The target is an HNH endonuclease signature motif containing protein from Nocardioides oceani.

Target sequence: GSKSELLDLGRRSRLFSGAQRRGLNITQPTCTADGCDWPAPLCHAHHDQPWSHGGTTDLSNARNLCPRHHARIHDPAYETTHLPNGRVAFHMRT

Starting binder sequence: EEEEMMEEIEEYVEDLMEYVKRLFKDPKKFRKFIKMLKRAAKAQKNAEIRRAAKRFIRVLKKNAKKGKIDKKMREIAKEFIKIIRAN

The two are predicted to dock like this:
């Protein structure tokens, strides 16, 4: 989709709006971790490119993750692989 | 940190309760959400997660009859989210 979509906030806000979250829940109806089925209302939007590194608060940079995988994506014990289908695979580092 | 983790959990709870308020007004979406929760929970190998999901589903059904969110429902949702996060 376009980066100029009606809901995109760019750098104006670090936090996703309620409308953005509702829109994301339509396009990402479950956690986007590979193999996870937790429905979107249990998920929180994650910035794929971190805010601290210039990431925008746009739907194109948003990823729904359940509490388990939201914790894992920030956990240095796990590595991630972005899959062609848009999901993310988590692998524990050895 | 534990305080930062609890703030994150509270945000999950707040988002979920806002969604549930809307579901109480839409019986078709409510039934769909319950079905999705059951399916996701059944796929879980962890019995603690499955039990937590059952408790949340039970309180969702009870409070749907009232059309309201109460403190007990919010607490059960919070425990459910904690259990998902921890496992």
């Amino acid at each position: 989709g376009s980066k100029s979509e009606l809901l995109d906030l760019g750098r104006r806000s670090r936090l996703f709006s309620g409308a953005q979250r509702r829109g994301l829940n339509i396009t990402q109806p479950t956690c986007t971790a590979d193999g996870c089925d937790w429905p979107a209302p249990l998920c929180h939007a994650h910035h794929d490119q971190p805010w601290s590194h210039g990431g925008t608060t746009d739907l194109s940079n948003a990823r729904n993750l359940c509490p388990r995988h939201h914790a894992r994506i920030h956990d240095p014990a796990y590595e991630t692989t972005h899959l062609p289908n848009g999901r993310v695979a988590f692998h524990m580092r050895t | 940190e534990e305080e930062e983790m609890m703030e994150e959990i509270e945000e999950y709870v707040e988002d979920l309760m806002e969604y549930v308020k809307r579901l109480f007004k839409d019986p078709k979406k409510f039934r769909k959400f319950i079905k999705m929760l059951k399916r996701a929970a059944k796929a879980q190998k962890n019995a603690e997660i499955r039990r937590a999901a059952k408790r949340f589903i039970r309180v969702l059904k009870k409070n749907a009859k009232k059309g309201k969110i109460d403190k007990k429902m919010r607490e059960i949702a919070k425990e459910f989210i904690k259990i998902i996060r921890a496992n």

All structures and binding changes here are computed predictions, unconfirmed by measurement.

Q: What does R85D, in binder helix 4, do to the starting design?

A: Predicted affinity falls sharply. R85 rests against target P67 and A71, whereas the mutant cannot be placed reliably on the target. Aspartate shortens the side chain and reverses its charge, and either could matter.

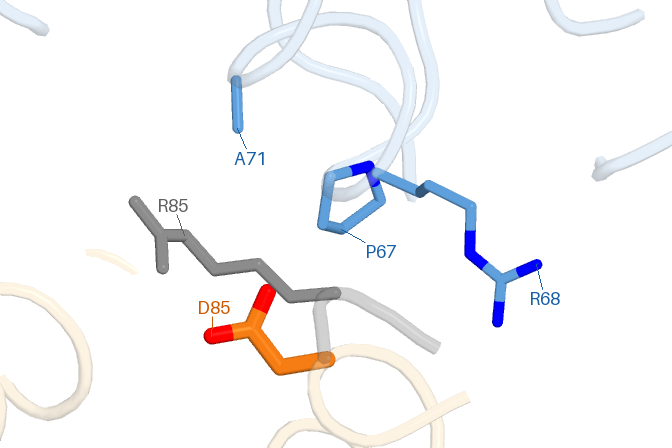
R85D is shown near target P67, R68 and A71, with the old side chain gray, the new one orange and target residues blue. The close-ups each come from a single predicted structure, whose polar contacts are dashed; the description keeps to bonds found in a majority of the models.

Q: How does Y12F/E18Q/A41G, spanning helices 1 and 2, fare?

A: This mutant is predicted to bind more weakly. Without its hydroxyl, binder residue 12 keeps target L42, C43 and H44 but loses P67, and the binder shifts. Position 18 has no lasting contact either way, while G41 gives up a faint touch on target W38 and may loosen its helix. The three effects cannot be separated.

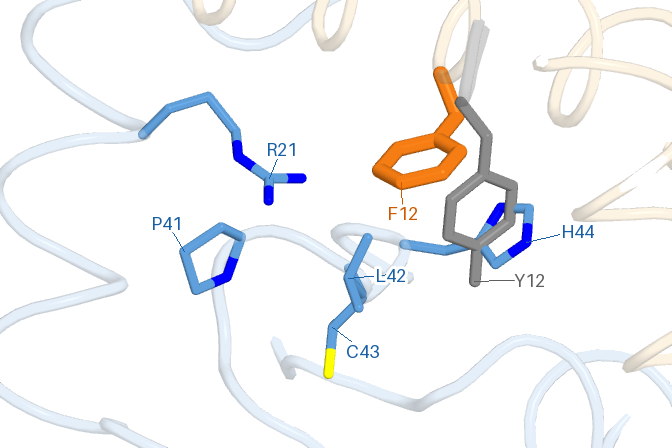
Y12F is shown with target R21, P41, L42, C43 and H44, the old binder overlaid on the new pose.

Q: What follows from E11I/E18P in helix 1?

A: The modelled interface deteriorates. I11 lies against target H44 and binder Y12 gains hydrogen bonds, but helix 2 loses contacts with target D37 and P39. Proline, lacking a backbone NH, may distort helix 1.

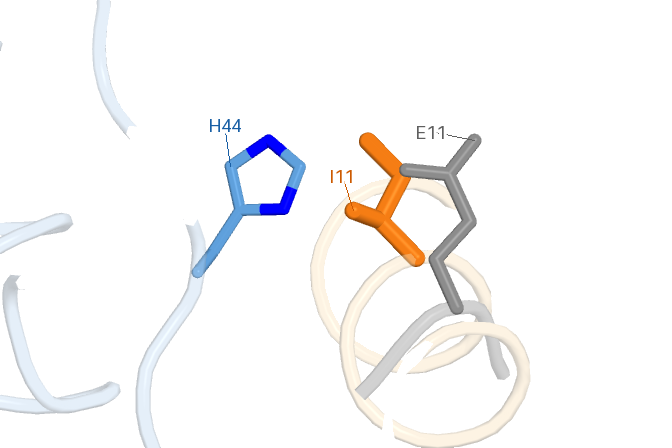
E11I is shown beside target H44.

Q: What about F80A/N87I, in helix 4 and the binder's tail?

A: Predicted affinity is far lower, and no dependable binding arrangement emerges. F80 covers target W38 and L42, while N87 only grazes target R68 and R72. Removing the ring from that hydrophobic patch is the likelier cause, though it is not tested alone.

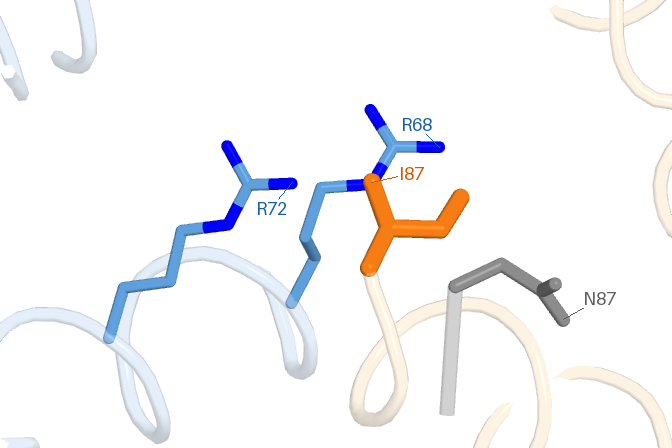
N87I is shown with target R68 and R72, the mutant overlaid on the earlier pose.

Q: What does Y19F in helix 1 do?

A: Predicted affinity rises, making this the best design so far. Both rings sit against target P41, so the contacts do not explain the gain. Possibly a wholly nonpolar ring better suits the proline's surroundings.

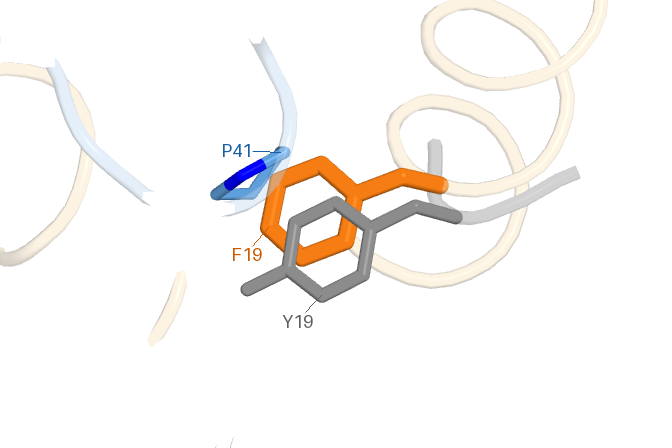
Y19F is shown beside target P41.

Q: With Y19F carried forward, how does A40I/I84L, in helices 2 and 4, compare?

A: It is far inferior by the score. I40 keeps target W38 and trades D37 for P67, while L84 keeps target P67 but loses W38 and R68. The binder moves, and its Q44 also loses those two residues. Extra bulk at position 40 may crowd the tryptophan, but neither substitution is isolated.

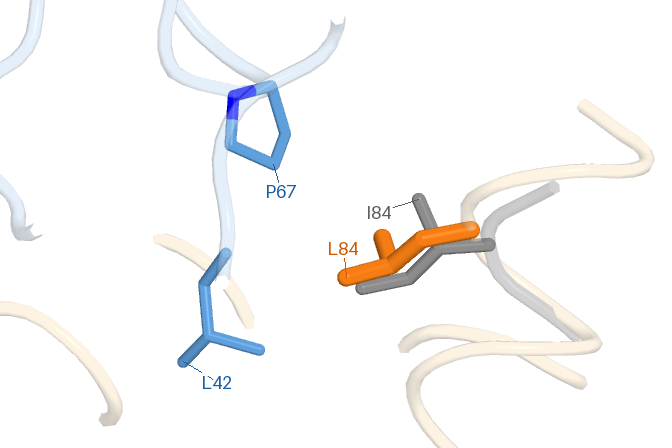
I84L is shown with target L42 and P67, the old binder overlaid on the new pose.

Q: What happens with Y12R in helix 1?

A: Predicted affinity falls. Tyrosine's packing against target L42, C43, H44 and P67 gives way to hydrogen bonds with the target backbone at P41 and C43. The arginine also approaches the like charge of target R21, which loses its salt bridge to binder D15 as the pose changes. These costs apparently outweigh the new bonds.

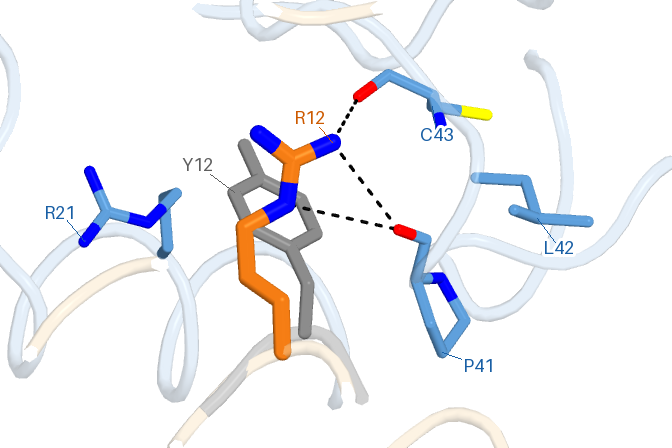
Y12R is shown with target R21, P41, L42 and C43, the old binder overlaid on the new pose.

Q: How does R85D behave now that the binder carries F19?

A: The mutant is predicted to bind much more weakly. D85 loses target P67 and A71, and the binder shifts. Both tests suggest that this helix 4 position needs more reach than aspartate offers, or dislikes its charge.

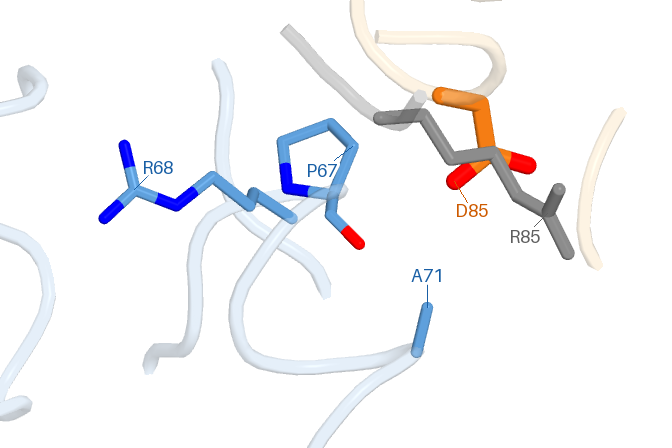
R85D is shown near target P67, R68 and A71.

Q: What results from Y12R/D15V, a turn apart in helix 1?

A: The modelled interface improves, and both substitutions join Y19F in the best design so far. D15's salt bridge to target R21 and hydrogen bond to H44 give way to valine packing against target G18 and R22. In the shifted pose, binder R12 bonds to the target's C43 backbone and lies along R21, whose charge is now met by binder E8. Since Y12R alone lowers predicted affinity, D15V makes the difference in this pairing, perhaps by letting helix 1 settle against the target's helix.

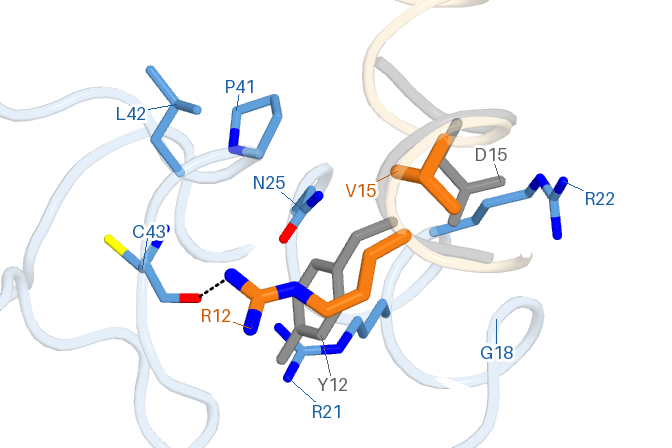
Y12R/D15V is shown with target G18, R21, R22, N25 and P41 to C43, the old binder overlaid on the new pose.

Q: What is the effect of E8D/F80H, in helices 1 and 4?

A: Predicted affinity falls steeply, despite new hydrogen bonds from the binder's N-terminus. The shorter D8 loses the salt bridge to target R21 and most of its contact with L15. The more polar H80 keeps target L42 but loses W38. Either substitution could be responsible.

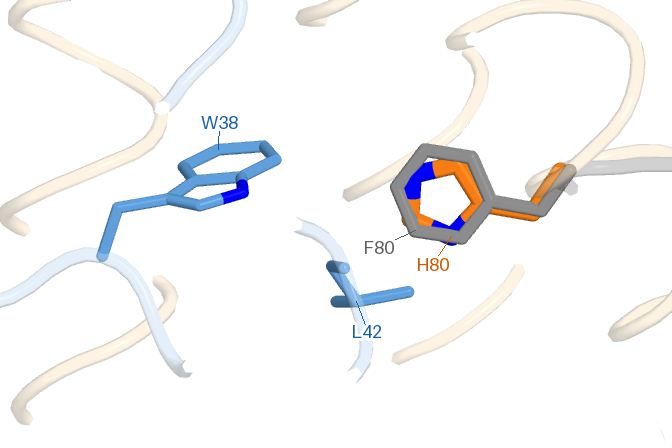
F80H is shown with target W38 and L42.

Q: How does E11T/A41V/I84Q, across helices 1, 2 and 4, perform?

A: It is inferior by the score. T11 loses glutamate's hydrogen bond to the backbone of target G18, while V41 gains packing against target W38. Q84 hydrogen-bonds to that tryptophan but gives up target L42 and H44. A polar amide may suit this greasy patch poorly, though its share is uncertain.

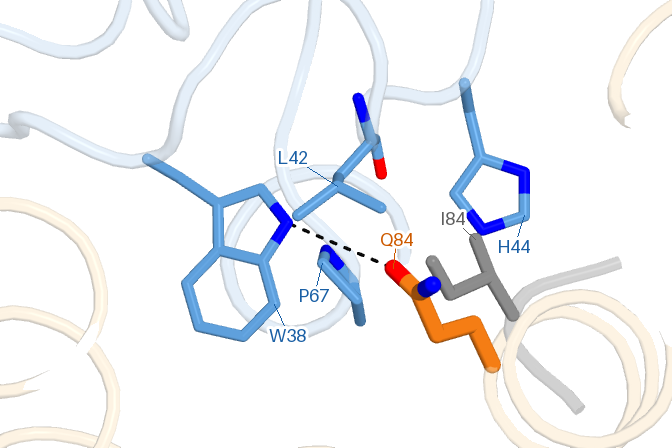
I84Q is shown with target W38, L42, H44 and P67.

Q: What does E4D, early in helix 1, change?

A: Predicted affinity stays about the same, and the substitution is not kept. The shorter acid only brushes target L15, suggesting that glutamate's packing there contributes little.

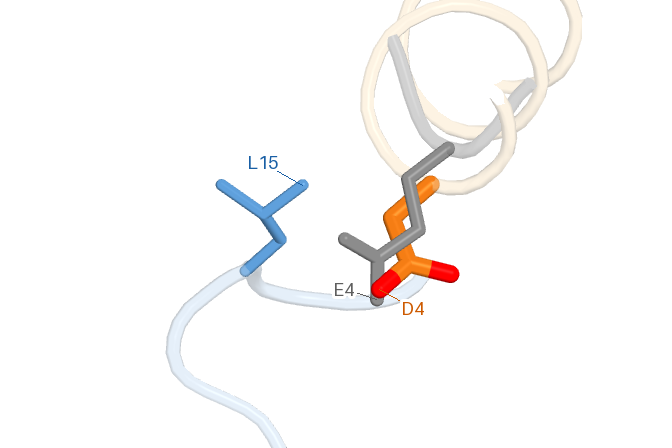
E4D is shown beside target L15.

Q: What comes of E11Y in helix 1?

A: Predicted affinity is lower. Tyrosine spreads over target F16, S17 and G18, bonding to the backbone of F16 instead of G18. Meanwhile binder L37 loses target W38, which may cost more than the ring gains.

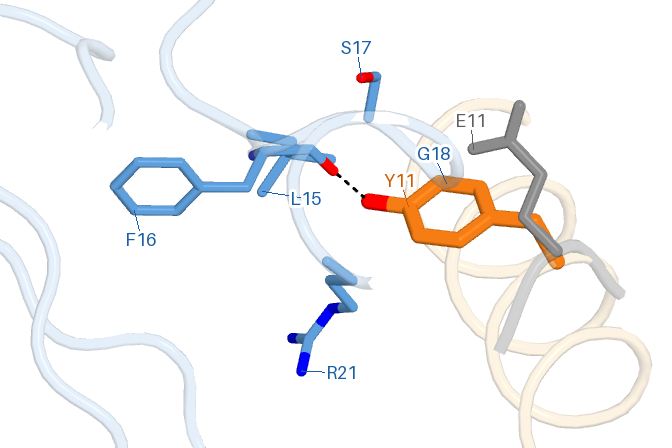
E11Y is shown with target L15 to G18 and R21.

Q: How does E10G/E11I/N87Q, in helix 1 and the tail, turn out?

A: The modelled interface deteriorates greatly. The binder repositions: G10's backbone bonds to target R21, I11 leaves target G18 for L42 and C43, and Q87 meets target P67. Binder E8 loses its salt bridge to target R21, and binder R12 its bond to target C43. Glycine may destabilize helix 1, but it is not tested alone.

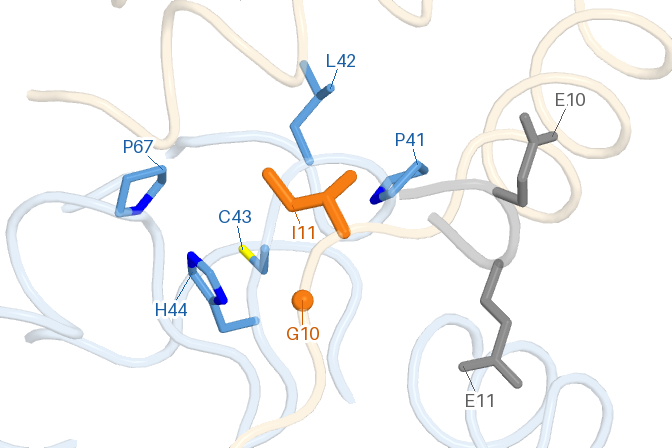
E10G/E11I is shown with target P41 to H44 and P67, the old binder overlaid on the new pose.

Q: What does F19L in helix 1 bring?

A: This mutant is predicted to bind far more weakly. Leucine contacts target P39 instead of P41, and helix 1 rearranges its contacts as the binder moves. Hydrophobicity alone seems insufficient here; a broad aromatic ring probably fits target P41 better.

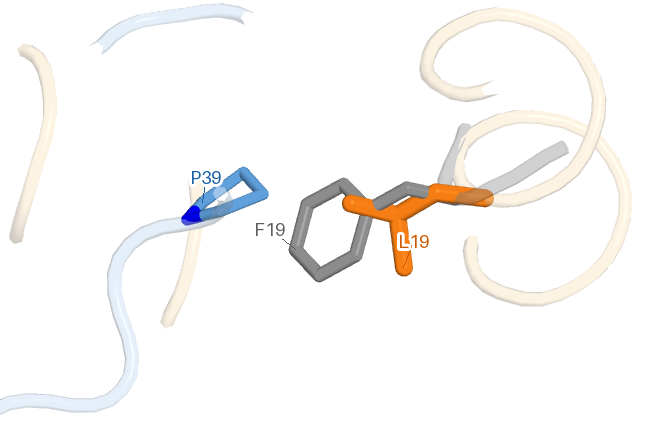
F19L is shown with target P39, the old binder overlaid on the new pose.

Q: How does M6E/E11I/I84L, in helices 1 and 4, compare?

A: Predicted affinity is higher, and all three substitutions are kept. Position 6 has no lasting contact before or after, and I11 loses the hydrogen bond to target G18. L84 retains target L42, H44 and P67 and adds W38, which binder F80 relinquishes. Binder E4 also gains a salt bridge to target R14. Leucine's fit is a plausible contributor, but E11I and I84L both appear in earlier, inferior mutants, so their value may depend on pose and accompanying substitutions.

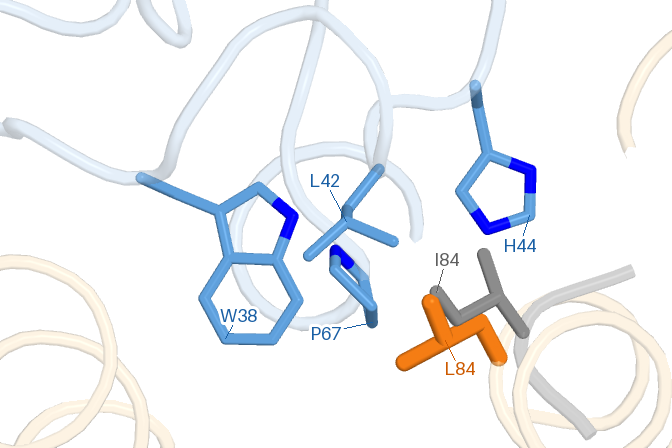
I84L is shown with target W38, L42, H44 and P67.

The best design overall, M6E/E11I/Y12R/D15V/Y19F/I84L, is predicted to bind far more tightly than the start: EEEEMEEEIEIRVEVLMEFVKRLFKDPKKFRKFIKMLKRAAKAQKNAEIRRAAKRFIRVLKKNAKKGKIDKKMREIAKEFIKILRAN

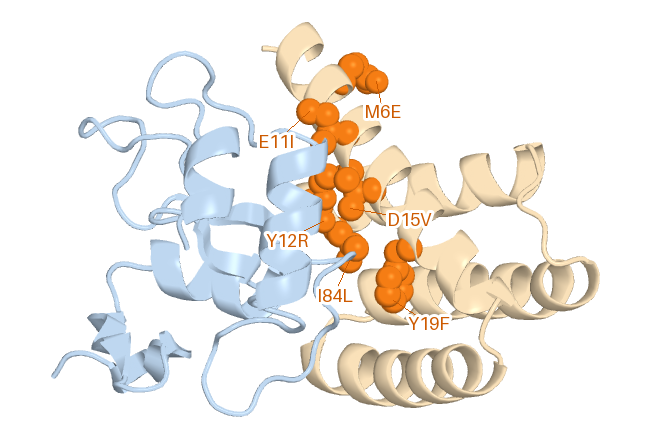
The final complex shows the target in pale blue, the binder in pale orange and the substituted side chains as orange spheres.

The predictions favor a binder that covers target W38, P39, P41, L42 and P67 with nonpolar side chains: phenylalanine at 19 and 80 and leucine at 84, supported by L16, F33, M36, L37, I49 and a small A40. Along helix 1, they favor V15 against target G18 and R22, paired with R12 bonding to the target backbone, and a glutamate at 8 long enough to reach target R21.

They disfavor aspartate at binder position 85, leucine at 19, tyrosine at 11, and R12 while D15 remains. Less certainly, because the evidence comes from combined substitutions, they argue against small or polar residues at 80, a polar residue at 84, bulk at 40, and glycine or proline within the contacting helices.